# Designing a minibinder against a Haloferax DUF4258 protein

The target is a DUF4258 domain-containing protein from Haloferax.

Target sequence: MAVEPPPAEFTAYEPTRHVIQHAKGLSKGPNRHVDADLLRECIESGAARKVNRGMWRFEKEIAGVEFAVVVSSDSNEIITAFPTVVNRAEAEHIGYWADDELDDLEAAQEYHEQKPREY

Starting binder sequence: MSEEFIREEREFEEEFRRLVEEFRRSLEEGEDPKDALNLFQYKLDSLVIYFLFFVREYVRRLQ

Every structure and outcome here is a computed prediction, and no binding has been measured.

1. The N38D+F53S variant's predicted engagement with the target fades relative to the starting binder. Both positions lie on the binder's second helix, where N38 only grazes target V51, N52 and M55, while F53 rests against target P30, A107 and A108. Serine is too small and polar to cover that nonpolar patch, a plausible cost, although the variant cannot be placed reliably enough to show its new contacts. The starting binder remains the working design.

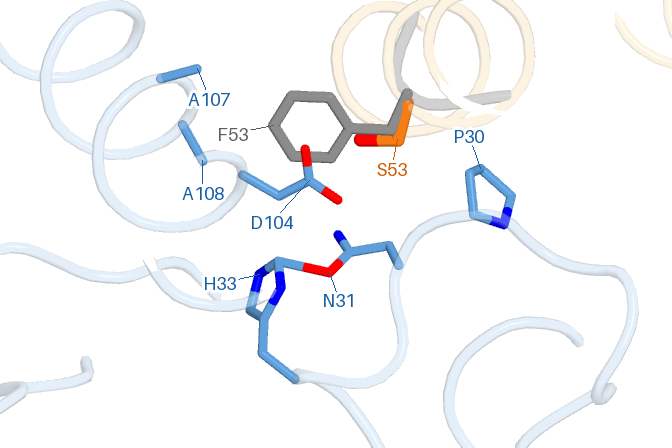
F53S, overlaid on the earlier design's pose near target P30, A107 and A108, with the old side chain gray, the new one orange and target residues blue. Here and below, any dashes link polar atoms that lie close in one sampled model; the discussion ignores those that don't recur across predictions.

2. Where Y50L+F53D is made, the binder's predicted affinity slips. In the working design, Y50 lies against target H22, about one helical turn from binder F53. The variant gives up both aromatic rings and has no well-defined placement. An aspartate at 53 would bring charge to a nonpolar patch near the acidic target D104, which may add to the penalty. Neither replacement is kept.

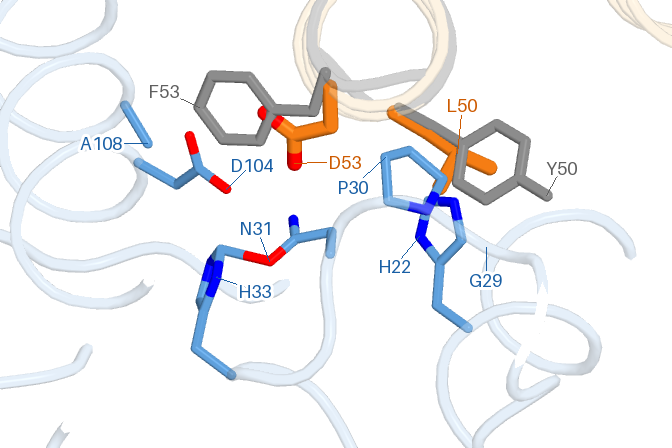
Y50L+F53D, overlaid on the earlier design's pose, with target H22, P30, D104 and A108.

3. Applied to the working design, E15D+F53S is predicted to disfavor binding. E15, on the binder's first helix, lies against target R17, and aspartate keeps the charge while shortening its reach. The new contacts are uncertain. Loss of binder F53 is common to all the variants so far and is the natural suspect, though it has not been made alone. The pair is discarded.

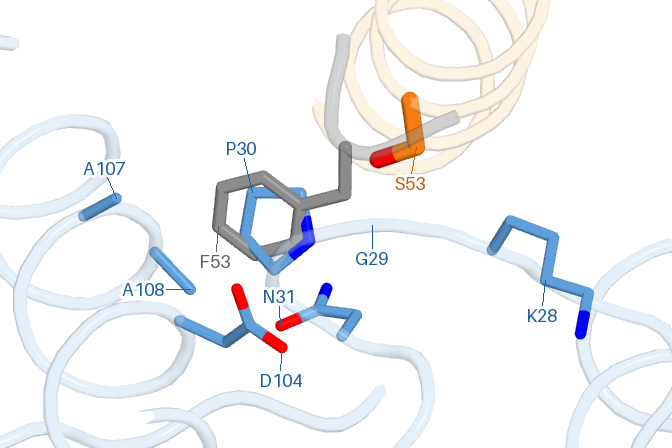
F53S with target P30, D104, A107 and A108.

4. In terms of predicted binding, Y50L+R56H is a step backward from the working design. R56, on the binder's second helix, forms a salt bridge with target D104, which the shorter, mostly uncharged histidine is unlikely to preserve. Leucine at 50 again removes the ring that meets target H22. Either loss could be responsible, and the variant's uncertain placement does not distinguish them. The working design stands.

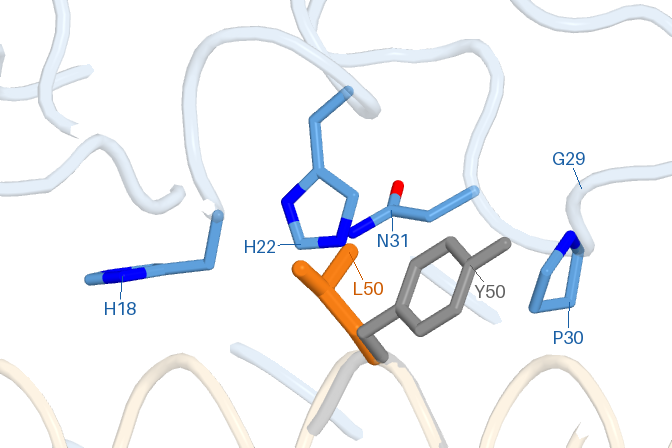
Y50L, overlaid on the earlier design's pose, with target H18, H22 and P30.

5. The Y42E+K43L change seems to hurt predicted binding. Midway along the binder's second helix, Y42 nestles among target V51, M55, V70, T80 and F82, and K43 leans on target I79. The variant yields no dependable complex, but placing a carboxylate against such a largely hydrophobic surface would be expected to cost it favorable contact with water. The effect of the leucine cannot be separated, and both replacements are dropped.

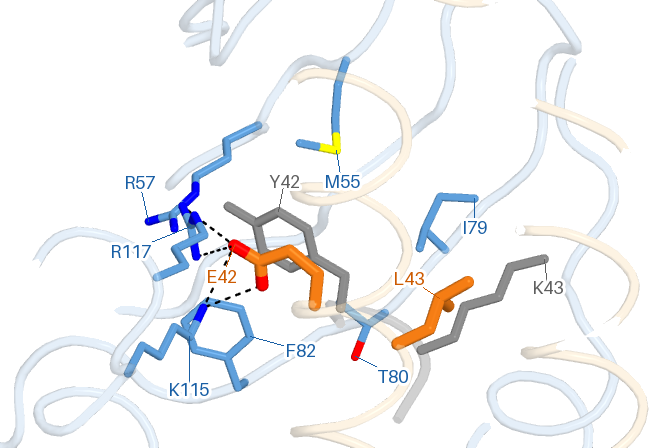
Y42E+K43L with target M55, I79, T80 and F82.

6. With N38I+V48I, predicted binding improves. Where binder N38 made only glancing contacts, I38 settles against target M55 and Y119. Farther along the second helix, I48 meets target Y111 as the valine did. Elsewhere, binder D35 gains contact with target N52, and binder Y42 gains a hydrogen bond to target R57 while losing touch with target V51. A branched hydrocarbon suits methionine and tyrosine neighbors, so position 38 offers a plausible explanation, but the gain belongs to the pair. This variant becomes the working design.

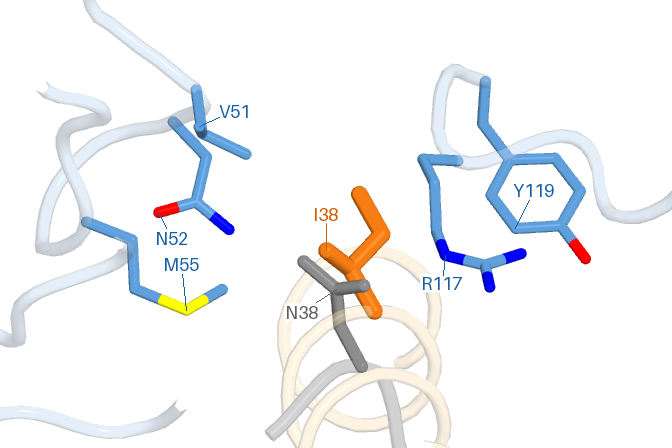
N38I with target V51, N52, M55 and Y119.

7. The R18Y+R56I variant's engagement with the target is predicted to weaken. R18, on the binder's first helix, sits close to the like charge of target R17, so tyrosine might relieve a repulsion. Isoleucine at 56, however, cannot form the salt bridge to target D104. That loss may outweigh any relief, though the variant's contacts are unresolved. It is set aside.

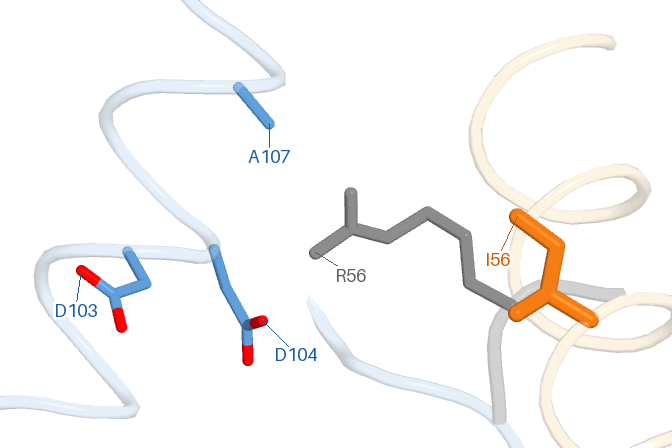
R56I with target D103, D104 and A107.

8. Where L37Y+F51D is made, predicted affinity falls sharply. On the binder's second helix, L37 touches target Y119, while F51 has no consistent target contact. No reliable arrangement emerges for the variant, and the old contacts do not explain so large a loss. Tyrosine may crowd its site, or aspartate may disturb hydrophobic packing within the binder itself. Neither is carried forward.

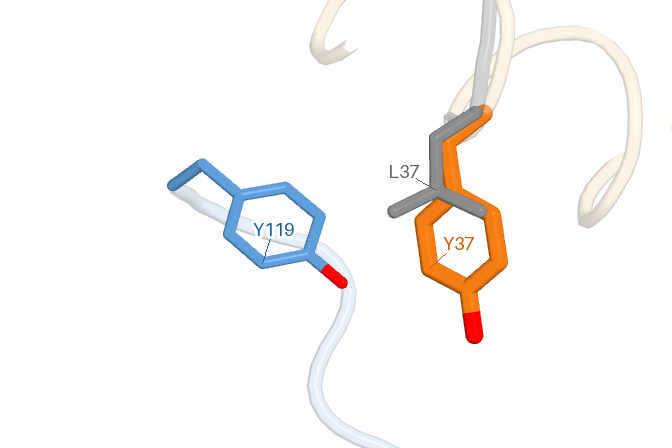
L37Y, overlaid on the earlier design's pose, beside target Y119.

9. Applied to the working design, K43F+S46M strongly disfavors modelled binding. Binder K43 lies against target I79, and S46, a turn along the same helix, is hydrogen-bonded to target H18. Methionine lacks the serine hydroxyl, and both replacements add bulk. The variant has no trustworthy placement, so crowding and lost hydrogen bonding remain inferences. The working design is unchanged.

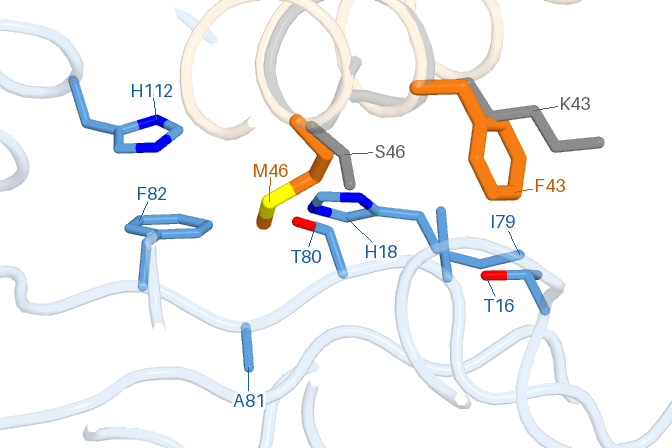
K43F+S46M, overlaid on the earlier design's pose, with target H18, I79, T80 and F82.

10. In terms of computed binding, Q41I+F53M is a step back. Q41, on the binder's second helix, only brushes target P116 and Y119, whereas F53 covers target P30, D104, A107 and A108. The new contacts cannot be assigned. Since methionine is also nonpolar, the result suggests that the flat ring at 53 matters beyond its hydrophobicity, although isoleucine at 41 could be the cause instead. Both are dropped.

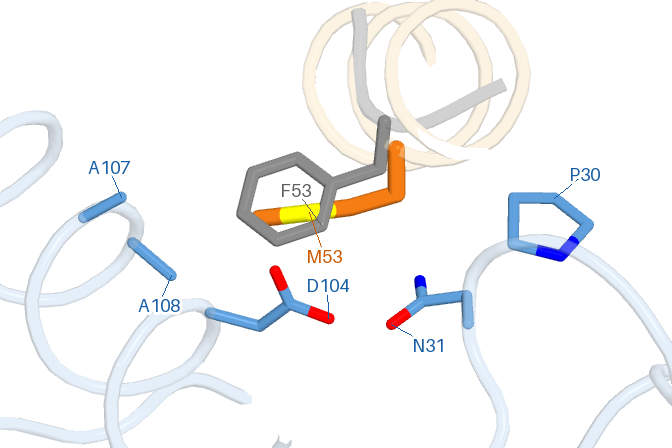
F53M with target P30, D104, A107 and A108.

11. The Y42D+D45E change seems to hurt predicted binding badly. Binder Y42 contacts target M55, V70, T80 and F82 and hydrogen-bonds to target R57. A turn away, binder D45 lies against target Y111 and H112, with a hydrogen bond to the former and a salt bridge to target R117. The variant finds no convincing fit. An acid at 42 probably again mismatches a hydrophobic surface, and the longer glutamate at 45 may misalign the polar contacts. The pair is rejected.

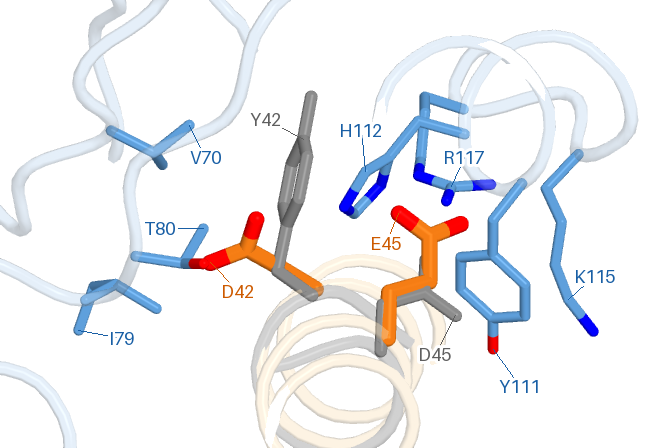
Y42D+D45E, overlaid on the earlier design's pose, with target V70, T80, Y111, H112 and R117.

12. With Y42A+L52M, binding is predicted to improve. Binder A42 gives up the tyrosine's broad contacts and touches target Y119 instead. On the same helix, M52 reaches target A107, where L52 had no lasting partner, and binder F53 loses its contact with that alanine. Binder I38 also gains contact with target E118, and binder D45 a hydrogen bond to target Y119.

The tyrosine at 42 is thus dispensable in this pairing, however well packed it looked, and the earlier setbacks there may reflect added charge more than the lost ring. Alanine perhaps makes room for the target's C-terminal tail, though its share of the gain cannot be separated from methionine's. This variant becomes the working design.

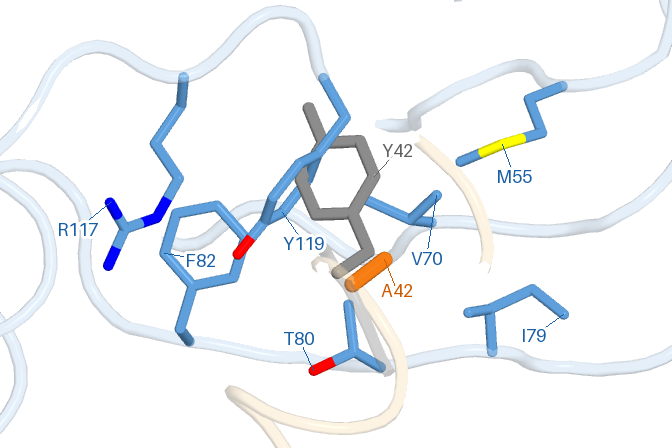
Y42A with target M55, V70, T80, F82 and Y119.

13. The E11D+F53S variant's modelled engagement with the target fades. E11, on the binder's first helix, only skims target Q21, and D11 has no consistent partner. Binder F53 now lies against target H33, D104 and A108, whereas S53 keeps just a faint contact with D104. Binder S46 also loses its packing against target H18, and binder M52 against target A107. This wider loosening suggests that the ring helps seat the neighboring stretch of helix. Neither replacement is kept.

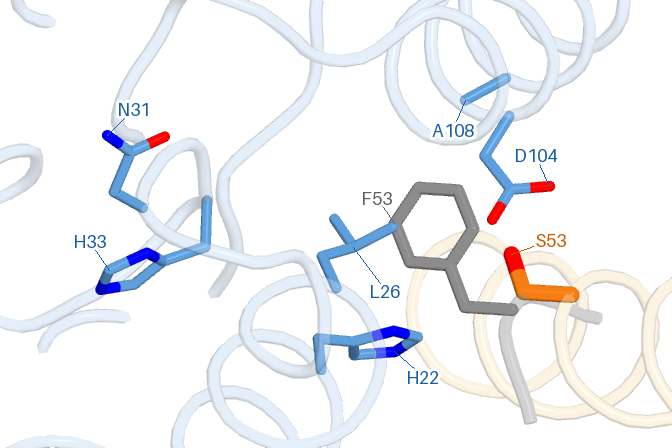
F53S with target H33, D104 and A108.

14. Where A42G+Y50R is made, expected affinity drops steeply. Binder A42 rests against target Y119, but G42 scarcely reaches target I79, T80 or Y119. Binder R50 contacts target G25 in place of the tyrosine's partners, target Q21 and H22. Binder E57 gains contact with target P30, but binder E31 loses a salt bridge to target R53, binder D35 a hydrogen bond to target N52, and binder S46 its packing against target H18. Such scattered changes suggest a shifted helix, to which both glycine's flexibility and the missing ring could contribute. The working design stands.

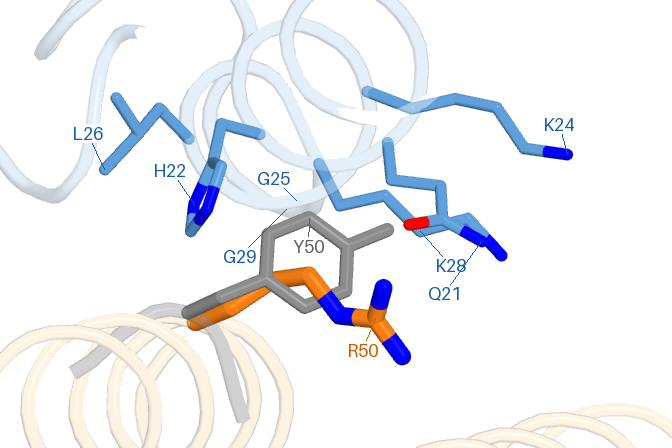
Y50R with target Q21, H22 and G25.

15. Applied to the working design, F16K+E57A strongly favors predicted binding. Neither position 16 on the binder's first helix nor position 57 on its second has a persistent target contact, before or after. Binder D35 gains a salt bridge to target R53 some distance away, but the contacts do not account for the size of the gain. Alanine favors helices, and both replacements make the binder less negative, which might suit a site containing target D100, D103 and D104. These reasons are conjectural. The pair enters the working design.

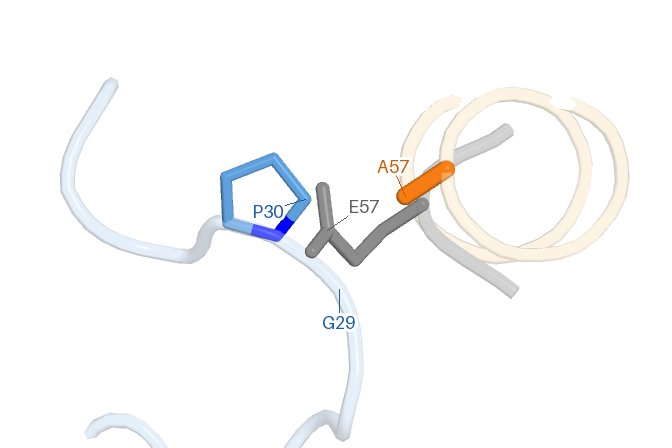
E57A with target G29 and P30.

16. In terms of predicted binding, Q41E+R60I is a step backward. Binder Q41 lightly touches target R117 and Y119, and E41 makes firmer contact with R117, including a salt bridge. Near the end of the binder's second helix, however, R60 bridges to target D100 and D104, and I60 holds no target residue. The new ion pair apparently fails to repay what is lost, and the variant is not kept.

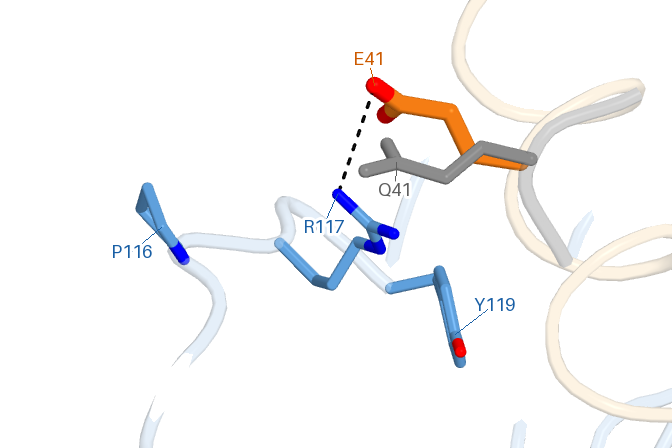
Q41E with target P116, R117 and Y119.

The best design overall is variant 15, which carries F16K+N38I+Y42A+V48I+L52M+E57A and is predicted to bind far better than the starting binder, with a confidently modelled interface.

Final binder sequence: MSEEFIREEREFEEEKRRLVEEFRRSLEEGEDPKDALILFQAKLDSLIIYFMFFVRAYVRRLQ

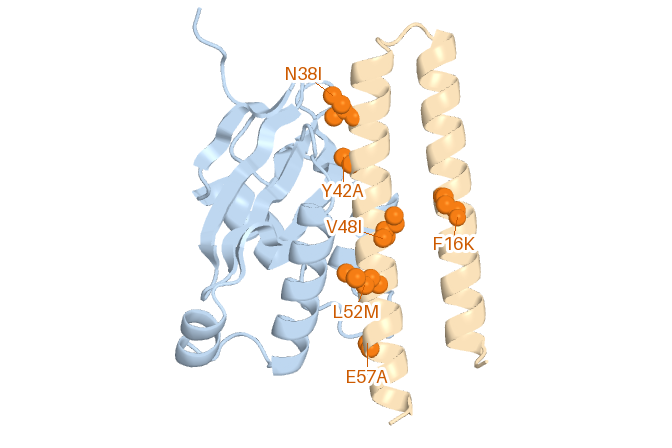
The whole final complex, with the target pale blue, the binder pale orange and the side chains that differ from the start as orange spheres.

Against this target, the predictions favor an interface carried mainly by the binder's second helix, with nonpolar side chains sized to their sites. Binder I38 meets target M55 and E118, the small A42 meets target Y119, I48 and I49 meet target Y111, and M52 meets target A107 and A108. Aromatic rings are favored at binder position 50, against target H18, Q21 and H22, and at 53, against target H33, D104 and A108.

The favored polar contacts run along the same helix: binder D35 to target R53, binder D45 to target Y111, Y119 and R117, binder S46 to target H18, and binder R56 and R60 to the acidic patch of target D100 and D104. Away from direct contact, binder K16 and A57 are favored together.

The predictions argue against an acid or glycine at binder position 42, added bulk at 43 and 46, tyrosine at 37 combined with an acid at 51, and removal of the rings at 50 and 53 or the positive charges at 56 and 60. Because every replacement comes in a pair, these preferences are best supported where they recur with different partners, above all the preference for phenylalanine at 53.